Mutating a minibinder against MutT

The target is the DNA mismatch repair protein MutT from Bacteroidota.

Target sequence: MSPVTKVLPPGSVDDRELTYVVMGARYLGEWIFVRHRERQTWELPAGHIEAGEGPDRAAVRELYEEAGVVNSTLSIVSDYSVTLDKKLAKGRLYYAEVKELEPLPDHEIEEIKFSSELPSHLTYPEVQTLLFSLLTLH

Starting binder sequence: QKNEILNELIELAKSGELTKEFVEVGIVPLPYGDENDKPLVLFVIIEDGKRKVISVREEFAEKVLEEILQ

Every structure and binding outcome here comes from computation rather than experiment.

Q: How would binding shift if the starting binder took on Val53Ile?

A: It would probably not shift, so the starting design stays. On the binder's third strand, either residue rests against target Asp56 and pairs backbones with Leu74. Isoleucine adds packing against target Leu74 and Tyr94, to no evident benefit.

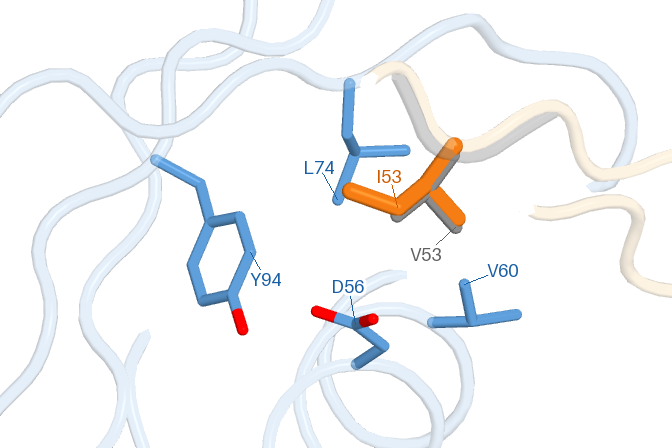
Val53Ile, with the old side chain gray, the new one orange, and target Asp56, Val60, Leu74 and Tyr94 blue. The close-ups each come from a single predicted structure, whose polar contacts are dashed; only those that persist from model to model count as bonds in the text.

Q: Does Leu42Val + Val56Leu hurt or help binding?

A: It is predicted to hurt badly. On the second strand, binder residue 42 trades target Asp56 and Arg57 for Val60, while third-strand residue 56 stays against target Asn71. Binder Ile27 loses its backbone hydrogen bond to target Arg57, and binder Lys52 leaves target Thr73. Shortening residue 42 may underfill the interface, though neither mutation is tested alone.

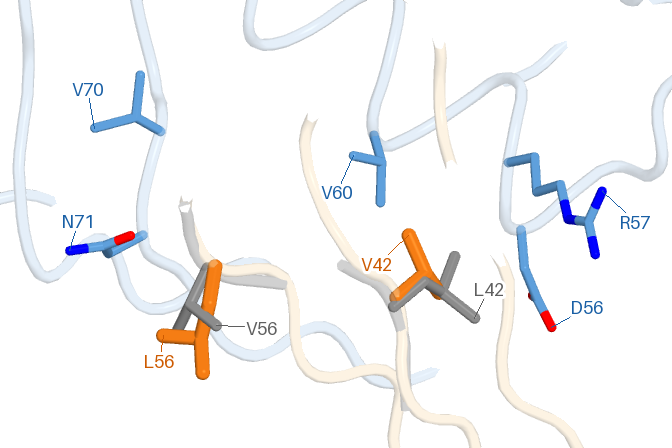
Leu42Val + Val56Leu with target Asp56, Arg57, Val60, Val70 and Asn71.

Q: How would you characterise the impact of Tyr32Phe on the bound state?

A: Its modelled stability is essentially unaltered. This binder loop residue still lies against target Glu65 and now also meets Pro105 and His107. The tyrosine hydroxyl appears dispensable.

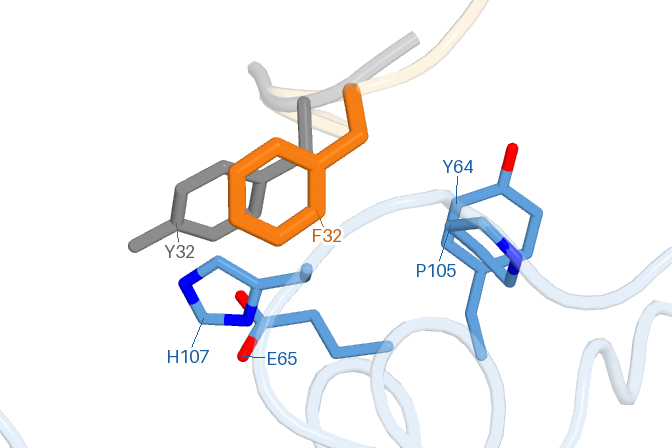
Tyr32Phe with target Tyr64, Glu65, Pro105 and His107.

Q: Is the Arg51Lys + Phe60Met mutant a stronger or weaker binder than the best design so far?

A: Neither, as the two are predicted to be about on par. Lysine preserves the third strand's salt bridge to target Asp56, although it sits near the like-charged target Arg92. In the binder's second helix, Phe60 only grazes target Glu100, and methionine finds no lasting contact.

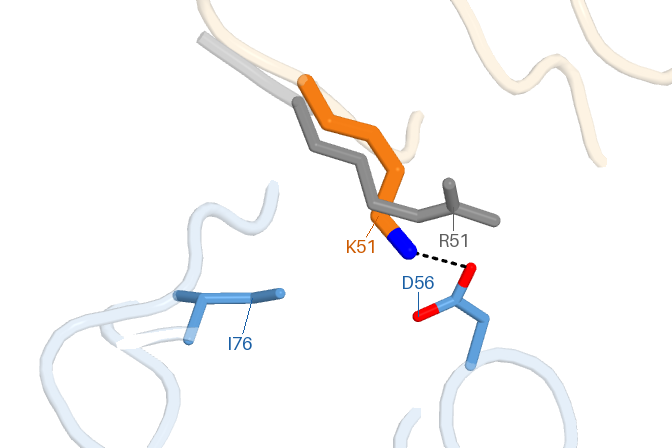
Arg51Lys with target Asp56 and Ile76.

Q: Does Asn3Asp + Leu30Arg strengthen the binder's hold on the target?

A: Yes, predicted binding strengthens, and this becomes the best design so far. In the binder's loop, Arg30 lies against target Tyr64 as leucine does, and adds a salt bridge to Glu102. Elsewhere, binder Gly33 gains a backbone hydrogen bond to target Tyr64, binder Val44 meets target Asp56, and binder Arg57 bridges to target Glu100. Residue 3, in the binder's first helix, has no stable contact either way, so Arg30 is the likelier cause, though it is not isolated.

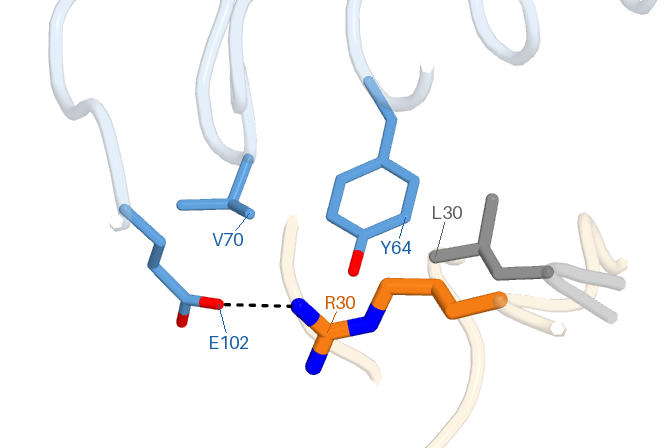
Leu30Arg with target Tyr64, Val70 and Glu102.

Q: Is binding preserved, improved or reduced following Tyr32Gln?

A: It is predicted to be preserved. The loop's packing against target Glu65 and His107 gives way to glancing contacts, and binder Gly33 loses its hydrogen bond. Neither the ring nor that bond seems essential.

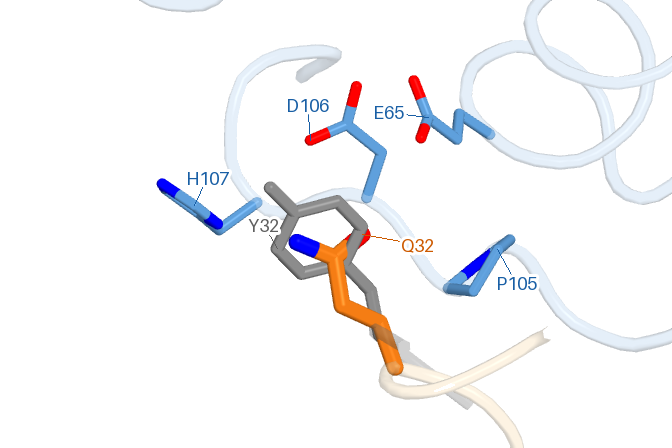
Tyr32Gln with target Glu65, Pro105, Asp106 and His107.

Q: How would binding shift if the binder took on Leu40Tyr + Arg57Tyr?

A: It would likely weaken sharply. Binder Arg57, on the third strand, forms salt bridges with target Glu100 and Glu102 and pairs backbones with Val70. Tyrosine offers only a hydrogen bond to Glu102 and packing against Val70. On the second strand, Tyr40 extends beyond target Val70 to Val60 and Tyr64, while binder Val28 comes away from target Val60 and Arg61. Lost charge and crowding could both contribute.

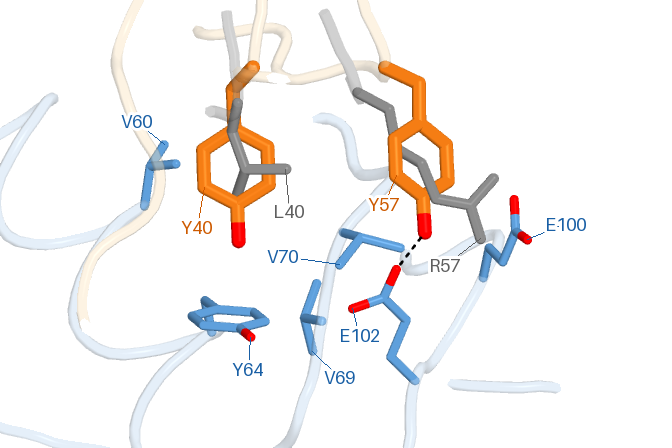
Leu40Tyr + Arg57Tyr with target Val60, Tyr64, Val70, Glu100 and Glu102.

Q: Does Leu40Arg + Ile54Val hurt or help binding?

A: It hurts, according to the prediction. Binder Arg40 still touches target Val70, adding contact with Tyr64 and a hydrogen bond to the Val60 backbone, but binder Val28 and Val44 lose packing. Third-strand residue 54 only brushes target Ser72 and Thr73 in either form. A charge in a largely nonpolar patch is the more plausible cost.

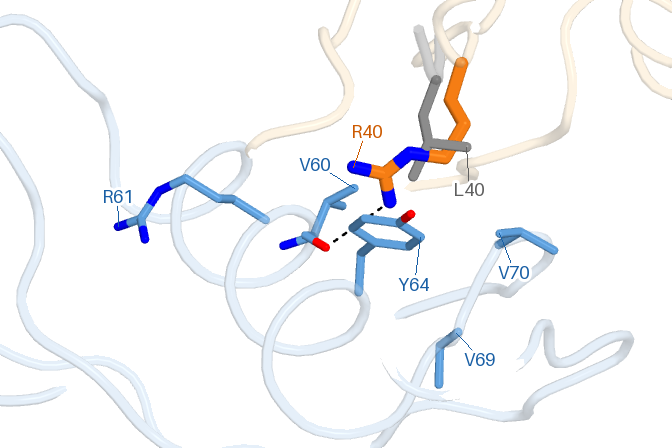
Leu40Arg with target Val60, Arg61, Tyr64, Val69 and Val70.

Q: What impact does Leu40Phe have on the bound state?

A: The modelled bound state is destabilised. The ring reaches target Val60 and Tyr64 as well as Val70, and binder Val28 shifts from target Arg61 to target Arg57. Since phenylalanine is also nonpolar, the trouble is probably shape: touching more residues need not mean fitting better.

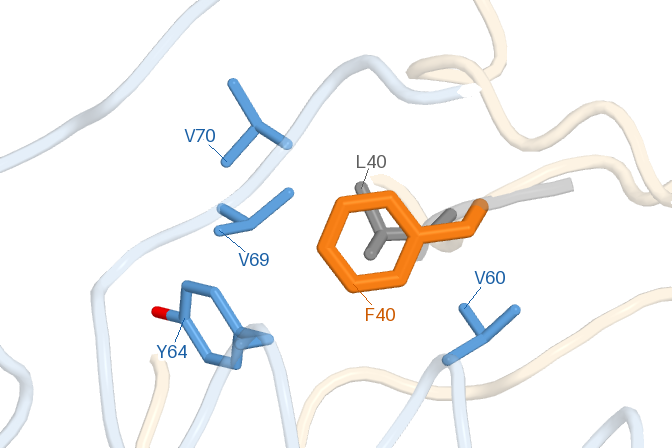
Leu40Phe with target Val60, Tyr64, Val69 and Val70.

Q: Is the Arg30Trp + Ser55Val mutant a stronger or weaker binder than the best design so far?

A: It is expected to be weaker. Tryptophan stays against target Tyr64 but cannot form the salt bridge to Glu102. On the third strand, Val55 retains serine's contact with target Val60 and backbone pairing with Ser72, and adds packing against Ser72. The missing charge is the likelier explanation, though the mutations are not separated.

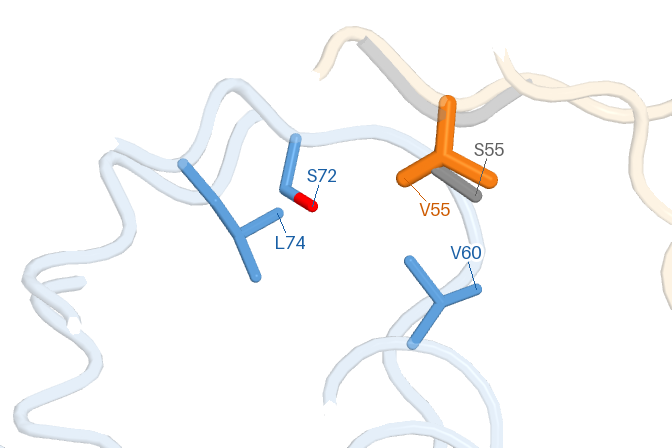
Ser55Val with target Val60, Ser72 and Leu74.

Q: Does Glu35Pro + Arg57Lys strengthen the binder's hold on the target?

A: No, computed binding stays roughly where it was. Lysine reproduces arginine's salt bridges to target Glu100 and Glu102 and its backbone pairing with Val70, suggesting that either positive residue serves. Binder loop residue 35 has no lasting target contact before or after.

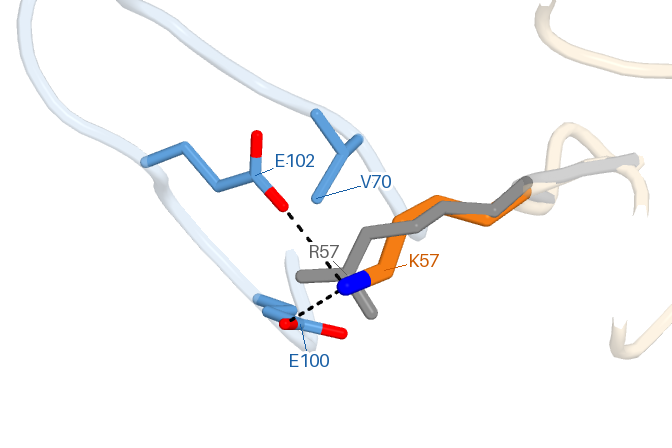
Arg57Lys with target Val70, Glu100 and Glu102.

Q: Is binding preserved, improved or reduced following Arg30Lys + Leu40Val?

A: Predicted binding is reduced. Binder Lys30 keeps the contact with target Tyr64 and the bridge to Glu102, and binder Val40 still touches target Val70. The binder's Gly33 hydrogen bond disappears, but it also does so harmlessly with Tyr32Gln. The contacts do not explain this result.

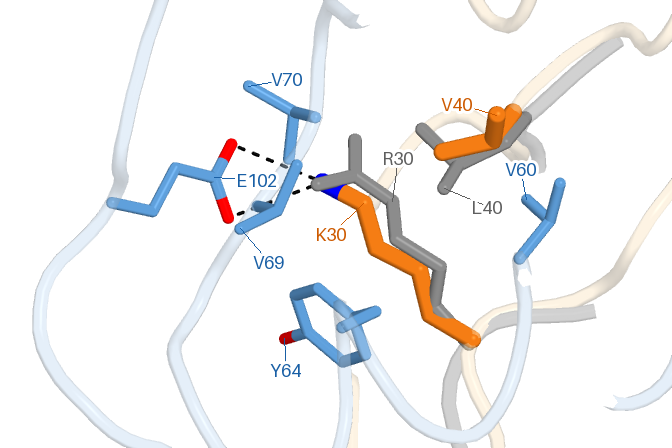
Arg30Lys + Leu40Val with target Val60, Tyr64, Val70 and Glu102.

Q: How would binding shift if the binder took on Val53Ile + Ser55Leu?

A: It would probably stay level. Isoleucine again adds packing against target Leu74 and Tyr94, while leucine, like serine, meets target Val60, which binder Val28 now leaves. Backbone pairing with target Leu74 and Ser72 survives, which may be why this strand tolerates larger side chains.

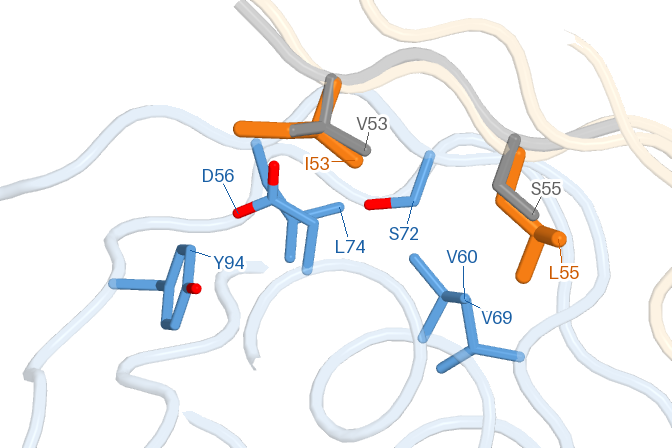
Val53Ile + Ser55Leu with target Asp56, Val60, Ser72, Leu74 and Tyr94.

Q: Does Tyr32Glu hurt or help binding?

A: Neither, by prediction. Glutamate gives up the ring's contacts with target Glu65 and His107 and finds no stable partner. Binder Pro31 settles against target Tyr64 and Glu65, and binder Arg30 hydrogen-bonds to Tyr64, so the rest of the loop may compensate.

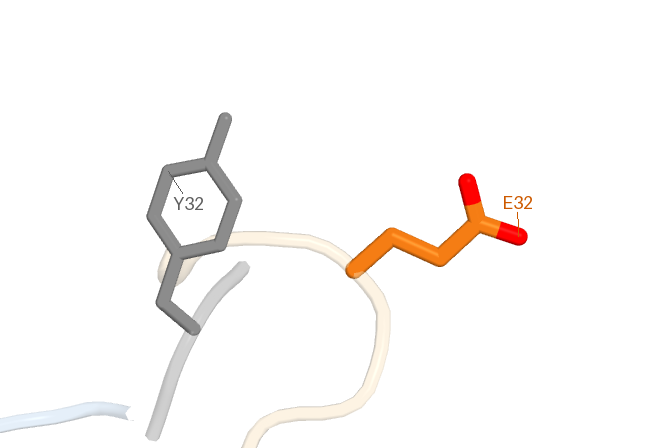
Tyr32Glu, with the old binder laid onto the new pose and no target residue close enough to draw.

Q: How would you characterise the impact of Ile54Val + Arg57Asn on the bound state?

A: It is predicted to be greatly destabilised. Binder Asn57 has a backbone hydrogen bond to target Asn71, but the bridges to Glu100 and Glu102 and the contacts with Val70 are gone. Binder residue 54 remains marginal, so the likely cause is a short, neutral side chain facing an acidic patch.

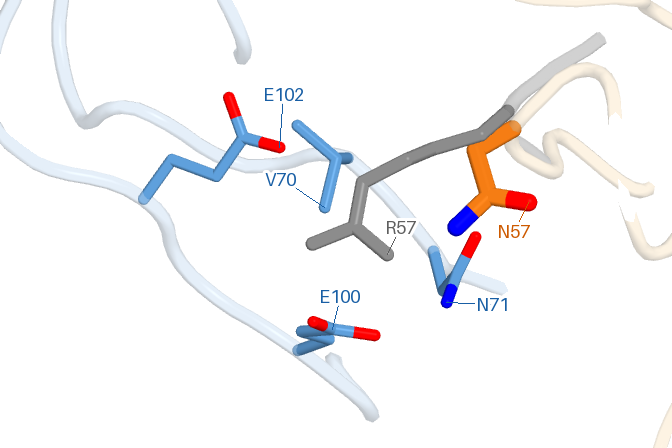
Arg57Asn with target Val70, Asn71, Glu100 and Glu102.

Q: Is the Glu24Asp + Arg51Asn mutant a stronger or weaker binder than the best design so far?

A: Neither, as its computed binding is about equal. On the first strand, Asp24 maintains the salt bridge to target Arg57. Binder Asn51 loses the bridge to target Asp56 and only skims Leu74 and Ser75. That bridge may matter little, or be offset by gains such as a backbone hydrogen bond from binder Val25 to target Arg57.

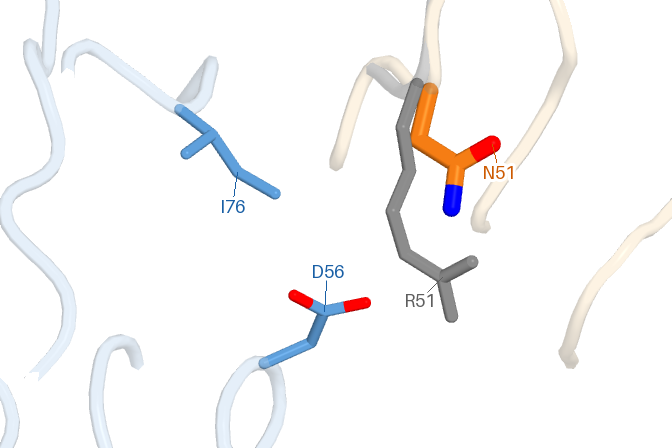
Arg51Asn with target Asp56 and Ile76.

Q: Does Glu24Arg strengthen the binder's hold on the target?

A: No, predicted binding hardly moves. Reversing the charge removes the salt bridge to target Arg57 and leaves binder residue 24 without a lasting partner, so this bridge appears to contribute little.

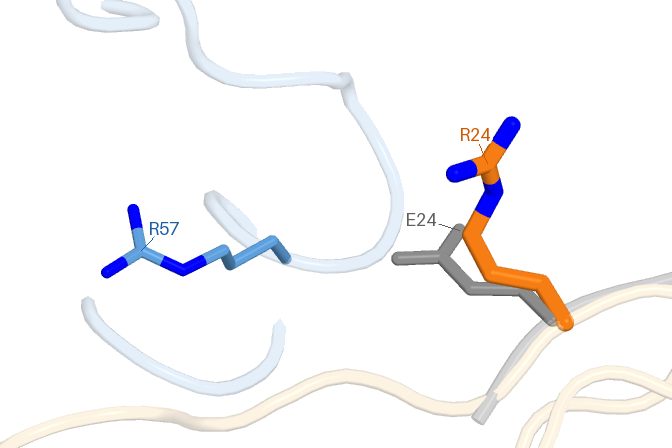
Glu24Arg with target Arg57.

Q: Is binding preserved, improved or reduced following Leu42Tyr?

A: It is predicted to improve, and the mutation is kept. Leucine at this second-strand position touches target Asp56, Arg57 and Val60, whereas tyrosine rests against just Arg57 and Val60. Binder Val53 gains packing against target Leu74, while binder Glu24 loses its salt bridge and ends up near the like-charged target Asp56. The broad ring may fit the target helix well enough to outweigh that.

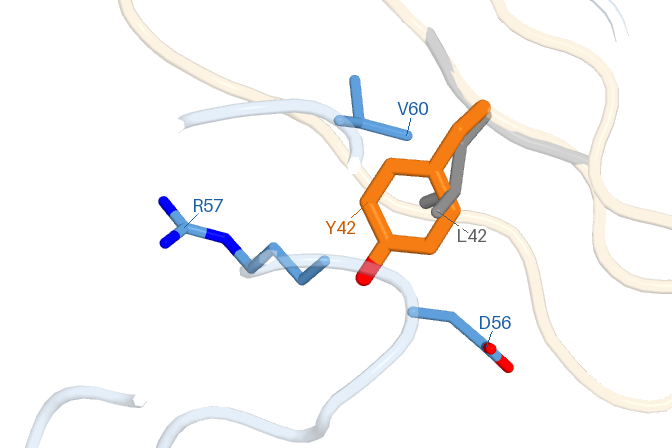
Leu42Tyr with target Asp56, Arg57 and Val60.

The best design overall carries Asn3Asp + Leu30Arg + Leu42Tyr. It is predicted to bind better than the start, with a confidently modelled interface.

Final sequence: QKDEILNELIELAKSGELTKEFVEVGIVPRPYGDENDKPLVYFVIIEDGKRKVISVREEFAEKVLEEILQ

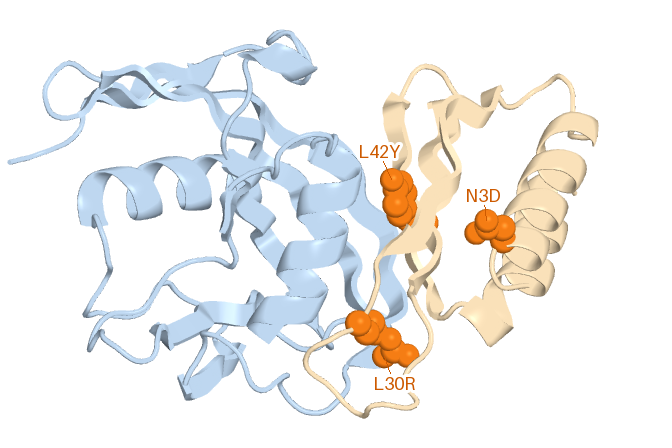
The final complex, with the target pale blue, the binder pale orange and the side chains of Asn3Asp + Leu30Arg + Leu42Tyr as orange spheres.

The predictions favour a binder that presents positive charge to target Glu100 and Glu102: arginine or lysine at position 57, and arginine at 30, where it also lies against target Tyr64. They favour tyrosine at binder position 42, against target Arg57 and Val60, and leucine at 40, beside target Val70. Binder residues 53, 55 and 57 pair backbones with target Leu74, Ser72 and Val70, a pairing that appears worth preserving, while binder positions 24, 32 and 51 tolerate varied side chains.

The predictions argue against neutral residues at binder position 57, aromatic rings, arginine or valine at 40, valine at 42, and replacing arginine at 30. Of these warnings, only phenylalanine at 40 rests on a lone mutation, and the rest are inferred from pairs.